# Editing a minibinder against a bacterial flavin reductase-like protein

The target was a bacterial protein containing a flavin reductase-like domain. Its binding site was built largely from loops, flanked by short stretches of helix and strand, and offered a mix of aromatic side chains, charges and backbone groups.

Target sequence: MRNELPPENAYRILESGPIVLVSTRGADGRANLMTMGFHMMMQHEPPLVGAIIGPWDYSHQALSETGECVLAVPTVDLAETVVDIGNCSGDALDKFGHFGLTPVPAQTVDAPLVRQCWANLECRVVDDGWARRYNLWVLEVQRIWIDTARKETRLIHHQGDGRFSVDGDTLDLGERMTKWRHLMG

Starting binder, 68 residues: SSPKYDSGVLLVESKEDLEEVLDKAAERLRKVEPVTEDLEEYIEELKEKYREQFEENGGRLALPGGNN

Backbone model:
């Protein structure tokens, strides 16, 4: 079962810096997946995400053609698949089929959701003015889908050289955040 | 060492691989932008930038965005 979250809650998912998959569908109708760790929340509302995607990535072409993608957030049970996705090129391979991942139609973009991922964020490019200089694409989150039936919800974070940390304990410091009480969830 | 996956970072450890990556990038750019003198100038600047970085890093280059 998938529940929708307000798009302005994107920071609750992405600010911690997890590895994501970038799902695209090019003008030729081909879907692709790219592993990406270089993203940052830029703004809560409208929810903006900076993503680093260079022209050496097949997904760059689809982003340029369509201005659309899905940021899919895998949990630790997909860690090996996430690594394998990053080791191959989408122009040589149908990655959904090859890795046994299920594309699901999105609501606002043509890029597919990834069924096996805990979260899927539908995104549109709103600014590519720094794409040449910094490989920077500014994405606005349109929709957020969360798989609330999923048992495994721990995300993975790349530490370099093939090492990953896995989400650990949650520390609730809400009572200490007195200045920002209305932001406590 | 060369991890198979480096957080959306493409690791290039030979000049042959660097030129292949840069040529592929140029090919992709030409598919999505009008092929003009401005684009070709950008492609040349892109190649020169990363060739310089490759040499400055001792024959290694980490490119953002990873392999796909």
């Amino acid at each position: 079962m998938r529940n929708e979250l307000p798009p302005e809650n994107a920071y609750r998912i992405l600010e911690s810096g997890p590895i994501v998959l970038v799902s695209t569908r090019g003008a030729d109708g081909r879907a692709n997946l790219m592993t990406m760790g270089f993203h940052m929340m830029m703004q809560h509302e409208p929810p903006l995400v900076g993503a680093i995607i260079g022209p050496w990535d097949y997904s760059h072409q689809a982003l340029s053609e369509t201005g659309e993608c899905v940021l899919a957030v895998p949990t630790v049970d997909l860690a090996e698949t996430v690594v394998d996705i990053g080791n191959c090129s989408g122009d040589a391979l149908d990655k959904f089929g090859h890795f046994g991942l299920t594309p699901v139609p999105a609501q606002t973009v043509d890029a597919p959701l990834v069924r096996q991922c805990w979260a899927n964020l539908e995104c549109r490019v709103v600014d590519d003015g720094w794409a040449r200089r910094y490989n920077l694409w500014v994405l606005e989150v349109q929709r957020i889908w969360i798989d609330t039936a999923r048992k495994e919800t721990r995300l993975i974070h790349h530490q370099g050289d093939g090492r990953f940390s896995v989400d650990g304990d949650t520390l609730d410091l809400g009572e200490r955040m007195t200045k920002w009480r209305h932001l406590m969830g | 060492s060369s991890p198979k996956y480096d957080s959306g970072v493409l690791l290039v450890e030979s000049k042959e691989d660097l030129e292949e990556v840069l040529d592929k990038a140029a090919e992709r750019l030409r598919k999505v932008e009008p092929v003009t003198e401005d684009l070709e100038e950008y492609i040349e600047e892109l190649k020169e930038k990363y060739r310089e970085q490759f040499e400055e890093n001792g024959g290694r280059l980490a490119l953002p965005g990873g392999n796909n």

At the start, the binder's strands and helices gathered around target W56, its N-terminal loop reached target H158, and binder E33 and D38 paired with target R132. Each candidate was made from the template, meaning the best design so far, and compared with it. All edits were in the binder. The structures and binding outcomes were computational predictions, not measurements, and only experiments could confirm them.

## The binder's terminal loops

K4N+V9A left the modelled interface about as good as before. Loop position 4 had no lasting contact with the target as either lysine or asparagine. In the first strand, alanine lost the contact V9 had made with target F38, apparently at little cost. The template stayed as it was.

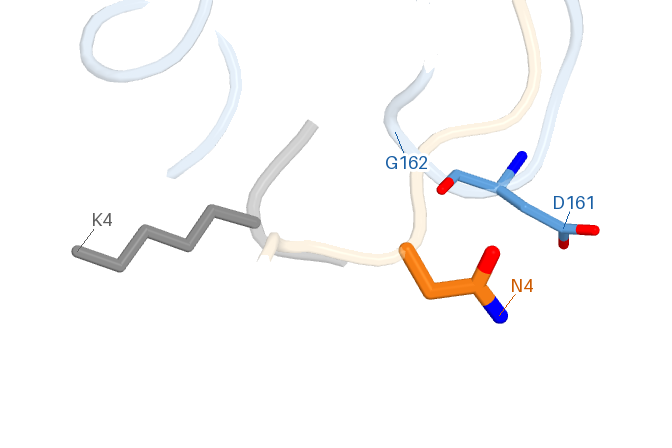
K4N near target D161 and G162, with the old binder laid onto the new pose, the old side chain in gray, the new one in orange and target residues in blue. Here and below, any dashes link polar atoms that lie close in one sampled model; a bond that most other predictions lack is treated as absent in the text.

G66K made no real difference to predicted binding. In the C-terminal loop, glycine had only grazed the target, whereas lysine lay against target W56 and formed a salt bridge with target D57. Meanwhile, binder K24 lost its salt bridge to target D91, and binder N68 its hydrogen bond to the target Y58 backbone. Gains and losses may have cancelled, and the edit was not kept.

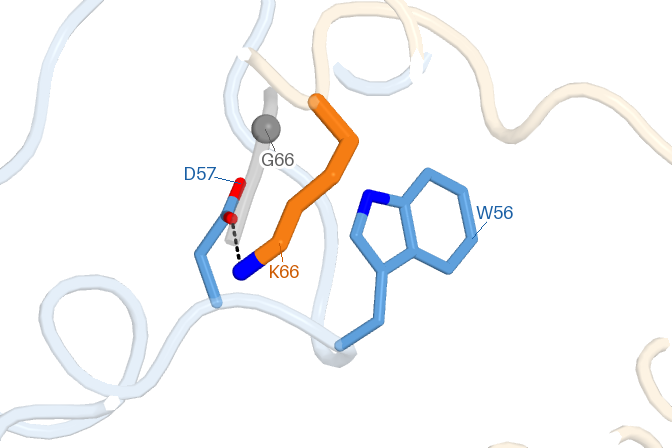
G66K beside target W56 and D57.

D6T+G8D gave a predicted gain and became the template. Threonine gave up the hydrogen bond from position 6 to target H158, but the new D8 formed one with that histidine. Where glycine had hardly made contact, D8 also fitted against target I19, T35 and M36 and hydrogen-bonded to the G37 backbone. A backbone NH is a natural partner for a carboxylate, though this candidate alone could not separate the two edits.

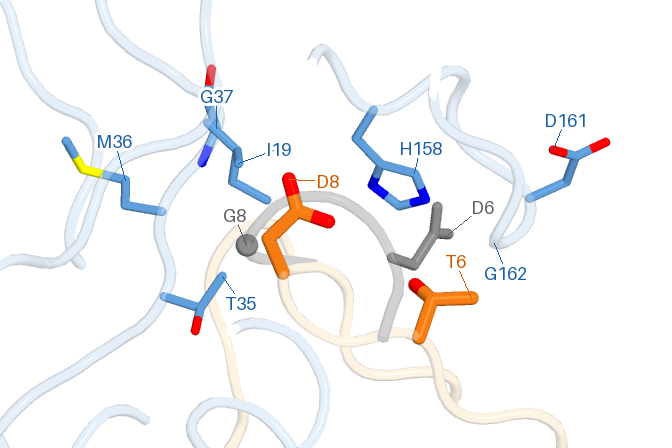
G8D and D6T with target I19, T35, M36, G37 and H158.

With S7F, the binder was less likely to bind, by the model. Serine had rested against target V83, while phenylalanine spread across target I19, T35, V82, V83, H158 and F164. That looked like a good hydrophobic match, but binder D8 lost its packing with target I19, T35 and M36. The ring may have crowded out a more useful neighbour, and serine stayed.

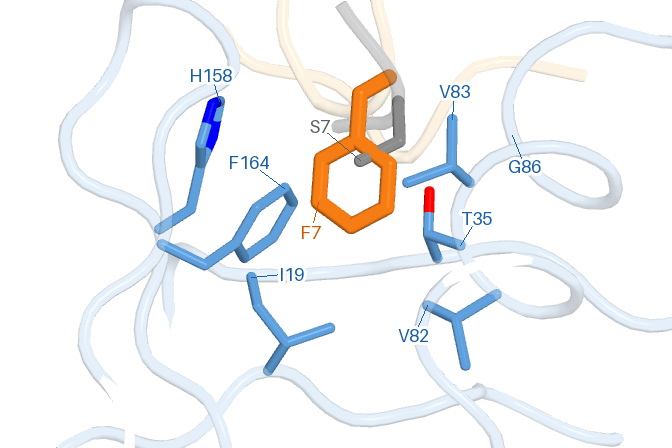
S7F among target I19, T35, V82, V83, H158 and F164.

D8G was predicted to destabilize the complex and was dropped. Glycine lost the hydrogen bonds to target G37 and H158 and only brushed the T35 to G37 stretch. Because this reversal left T6 in place, it isolated the contribution of D8 and suggested that the aspartate had driven the earlier gain.

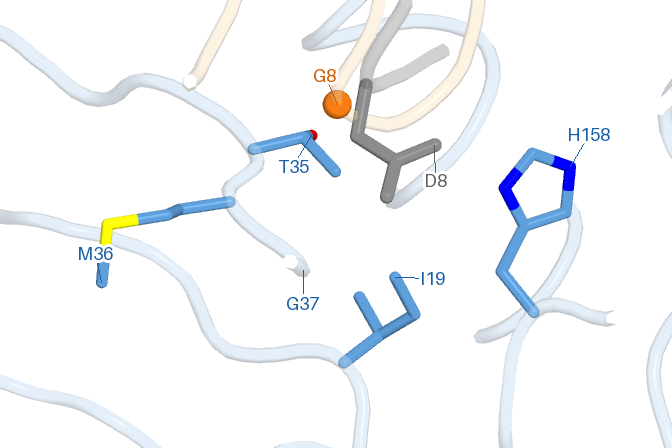
D8G beside target I19, T35, M36, G37 and H158.

N67D produced a large predicted gain and was carried forward. Asparagine had made only glancing contacts from the C-terminal loop. Aspartate settled against target M34, D57 and Y58, formed a salt bridge with target K95, and hydrogen-bonded to target N32 and S59 and to the backbone of Y58, S59 and G90. The binder's own backbone also bonded to target D57 and Y58.

The two side chains are nearly the same size, so charge and hydrogen bonding were the likely explanation. A carboxylate accepts hydrogen bonds at both oxygens, which suits a pocket of donors with a lysine nearby.

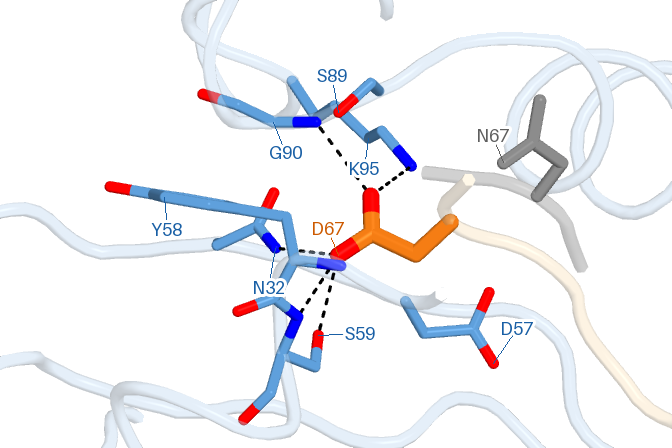
N67D with target N32, D57, Y58, S59, G90 and K95.

After T6R, the modelled interface was essentially unchanged. Threonine had by now been leaning on target H158, while arginine only skimmed H158 and N87. The long, charged side chain found no firm partner, and the template kept T6.

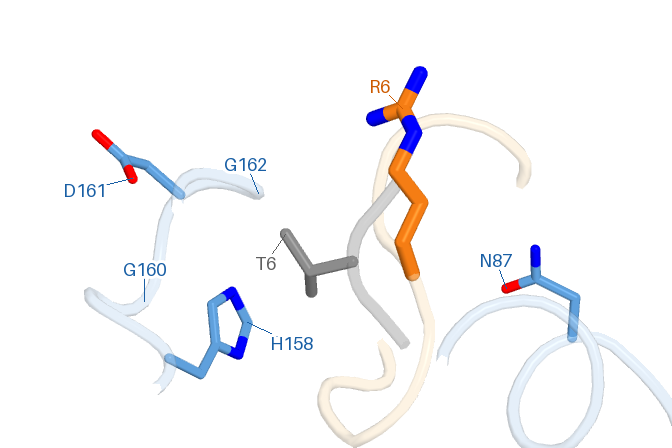
T6R near target N87 and H158.

S7P+G66V was predicted to destabilize the complex severely. Proline extended the contacts of position 7 from target V83 to I19, H158 and F164. Valine touched target G86, but the backbone hydrogen bond that G66 now made with target T35 disappeared, as did binder D67's side-chain bond to the target Y58 backbone. Both edits restrict loop shape more than the residues they replaced, so either could have been responsible. Neither was kept.

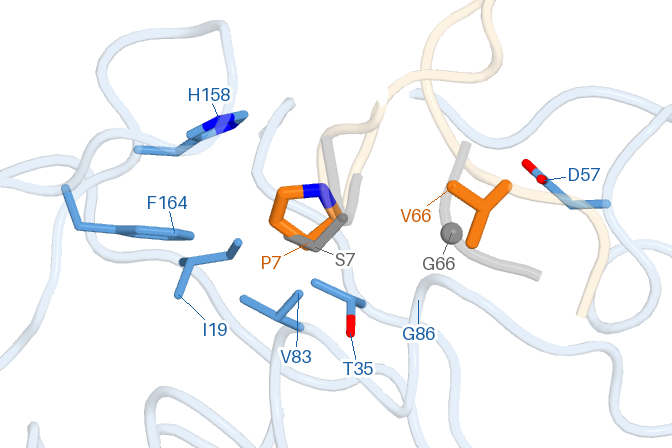
S7P and G66V with target I19, T35, D57, V83, G86, H158 and F164.

## The first helix and the C-terminal loop

The modelled interface deteriorated sharply with E33A+G66A, and the pair was discarded. Alanine at 33, in the loop after the first helix, removed a salt bridge to target R132, and binder Y42 lost its hydrogen bond to that arginine's backbone. Alanine at 66 reached target G86 but lacked the backbone bond to target T35. With two parts of the interface disturbed, the cost could not be assigned to one edit.

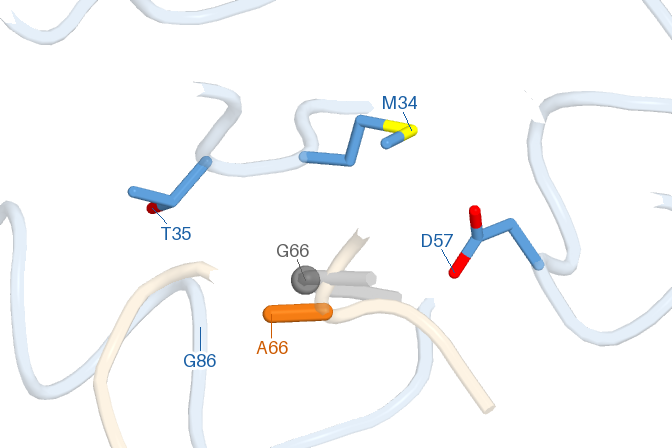
G66A beside target M34, T35, D57 and G86.

L29Q+D67F brought a large predicted loss and was also set aside. In the first helix, leucine had made a nonpolar contact with target P55, which glutamine scarcely reached. Phenylalanine at 67 lost the whole polar network, including the salt bridge to target K95, and merely grazed target D57 and G86. A ring cannot stand in for a carboxylate among hydrogen-bond donors, so D67F was the stronger suspect, although it was not tested alone.

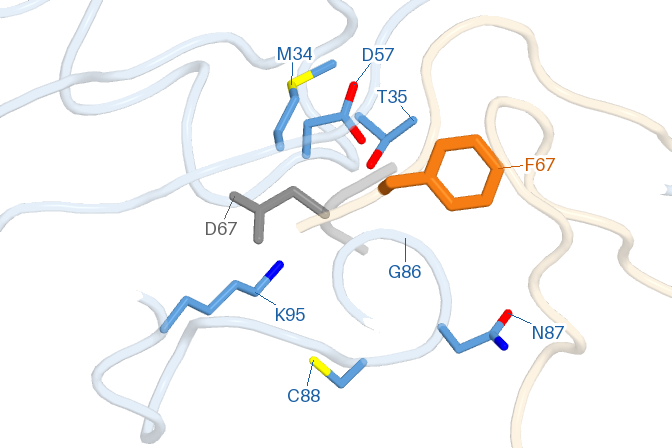
D67F near target M34, D57, G86 and K95.

By the model, R28W+G66M was far less likely to bind, so the template stood. From the first helix, R28 had hydrogen-bonded to the target W56 backbone and formed a salt bridge with target D91. Tryptophan covered the same area but made neither interaction. Methionine kept the backbone bonds of position 66 and added contact with target T35 and G86, while binder D8 lost its bond to target G37. Lost polar contacts were a plausible cause, but each edit's share was unknown.

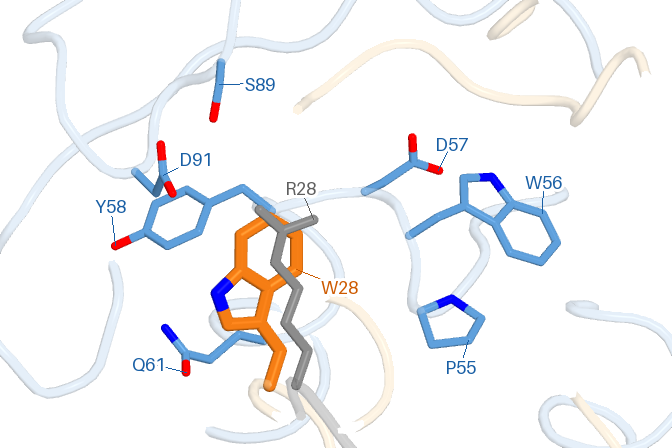
R28W with target W56, D57, Y58 and D91.

## The second strand and the loops around it

P64F led to a predicted loss and was not adopted. In the second strand, proline had nestled among target F38, I52 and W56. Phenylalanine kept the contacts with F38 and I52 and the hydrogen bond from the binder backbone to W56, but no longer packed against the tryptophan. The ring may have been too bulky for the space.

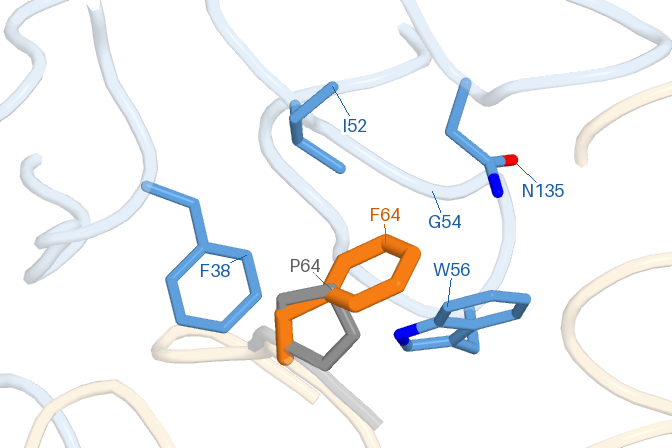
P64F among target F38, I52 and W56.

D8E made the binder less likely to bind, by the model, and aspartate was retained. Glutamate still hydrogen-bonded to target H158, but lost the bond to the target G37 backbone and the contact with target I19. Since the charge was the same, the extra methylene probably put the carboxylate out of position.

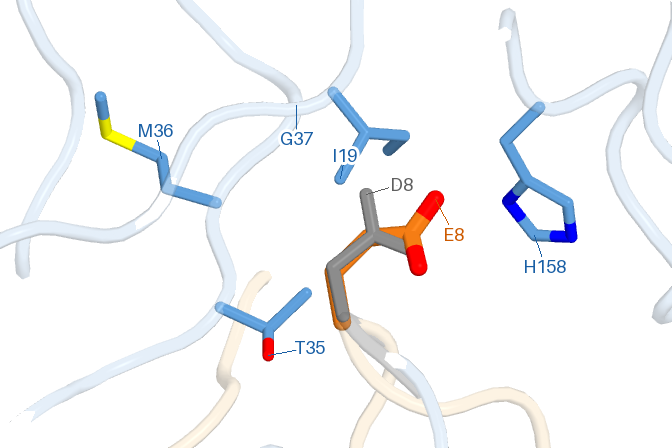
D8E beside target I19, T35, M36, G37 and H158.

T6S had no clear effect on predicted binding, and the template was unchanged. Serine gave up threonine's contact with target H158 and made only a faint one with target N87. With arginine, threonine and serine performing alike, this side chain seemed to contribute little.

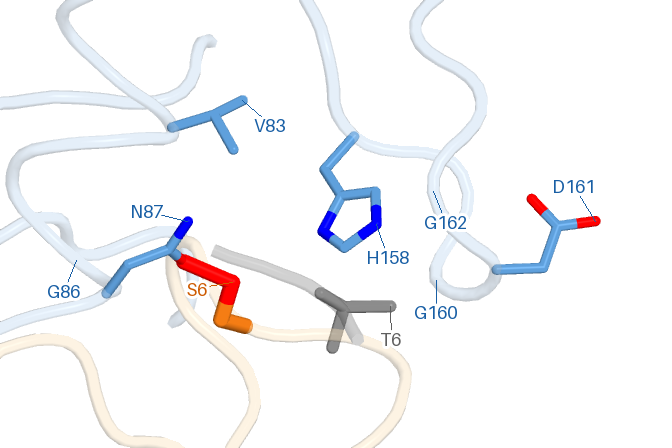
T6S near target N87 and H158.

The modelled interface improved with P64A, which became the template. Alanine kept the contacts with target F38 and I52 and the backbone hydrogen bond to target W56. Like phenylalanine, it stopped packing against W56, so that change could not explain their opposite outcomes. Elsewhere, binder V9 met target F38, and binder V21 and R28 closed in on W56, although D67 lost a bond to the target Y58 backbone. The smaller residue may have let its neighbours settle closer.

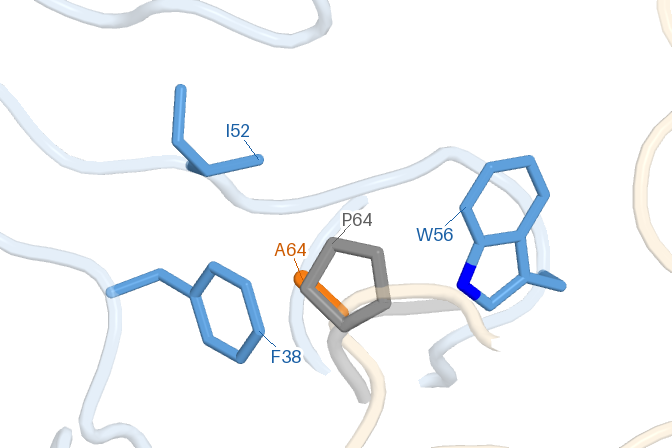
P64A among target F38, I52 and W56.

A64K caused a steep predicted loss, and alanine stayed. Lysine still touched target F38 but lost target I52, and the new contacts from binder V9 to target F38 and binder R28 to target W56 vanished. A long, charged side chain with no salt-bridge partner was probably a poor fit for this tight, nonpolar spot.

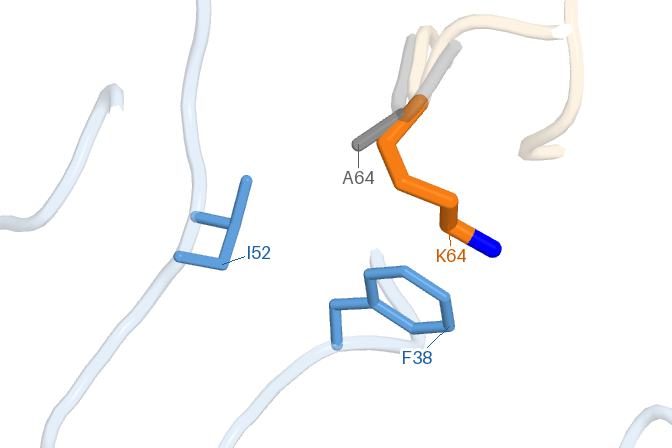
A64K beside target F38 and I52.

S7G+N68Y was predicted to stabilize the complex, and both edits were carried forward. Glycine exchanged serine's contact with target V83 for a backbone hydrogen bond to target N87, perhaps helped by its flexibility. At the C-terminus, tyrosine replaced asparagine's hydrogen bond to the target W56 backbone with packing against that tryptophan. Its backbone kept a bond to target D57 and added one to target S89. Either edit, or both, could have supplied the gain.

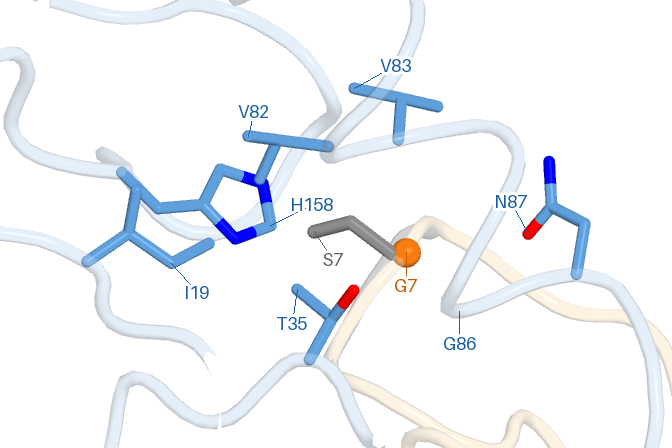
S7G near target V83, N87 and H158.

With D8S, the modelled interface deteriorated, and the edit was dropped. Serine kept a hydrogen bond to target H158 but missed target I19 and the G37 backbone. Binder V9, R28 and A64 also lost contacts. Glycine, glutamate and serine had all lost the G37 bond, which suggested that aspartate's reach and hydrogen-bonding geometry mattered together.

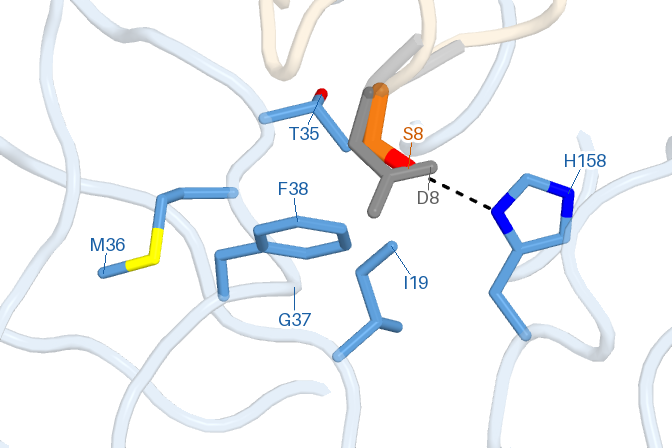
D8S beside target I19, T35, M36, G37 and H158.

## The interface as a whole

The best design carried D6T+S7G+G8D+P64A+N67D+N68Y. By the model, it was far more likely to bind than the starting binder, and its interface was predicted with confidence.

Best design: SSPKYTGDVLLVESKEDLEEVLDKAAERLRKVEPVTEDLEEYIEELKEKYREQFEENGGRLALAGGDY

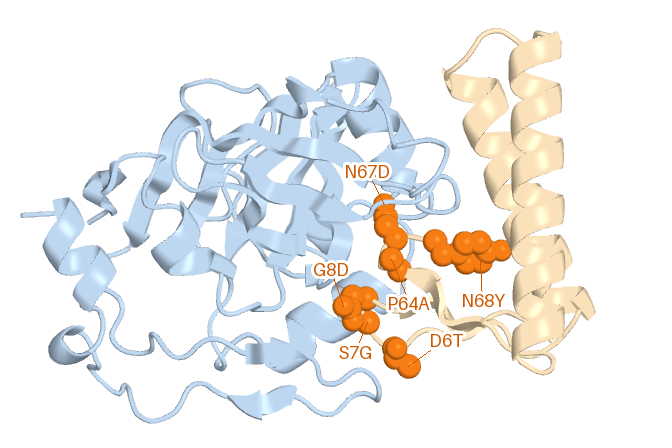
The whole final complex, with the target in pale blue, the binder in pale orange and the side chains that differ from the start as orange spheres.

Above all, the predictions favored two aspartate anchors on the binder. D67 occupied the polar pocket formed by target N32, S59, G90 and K95, and D8 linked the target G37 backbone to H158. Between them, they favored a small nonpolar residue at binder position 64, against target F38 and I52, with binder L10, V21, A25, Y50, L63 and Y68 surrounding target W56.

Binder G7 and Y68 were favored as a pair. Keeping binder R28 for target D91, L29 for target P55 and E33 for target R132 also looked prudent, though each was replaced only alongside another edit. The same caveat applied to binder G66, which tolerated lysine before D67 arrived, while every later candidate that changed it fared much worse. Binder positions 4 and 6 appeared permissive.

The predictions argued against disturbing either aspartate, putting a ring at position 7, or placing a bulky or charged side chain at 64. On this target, extra contact did not appear to help when it came at the expense of well-placed polar interactions.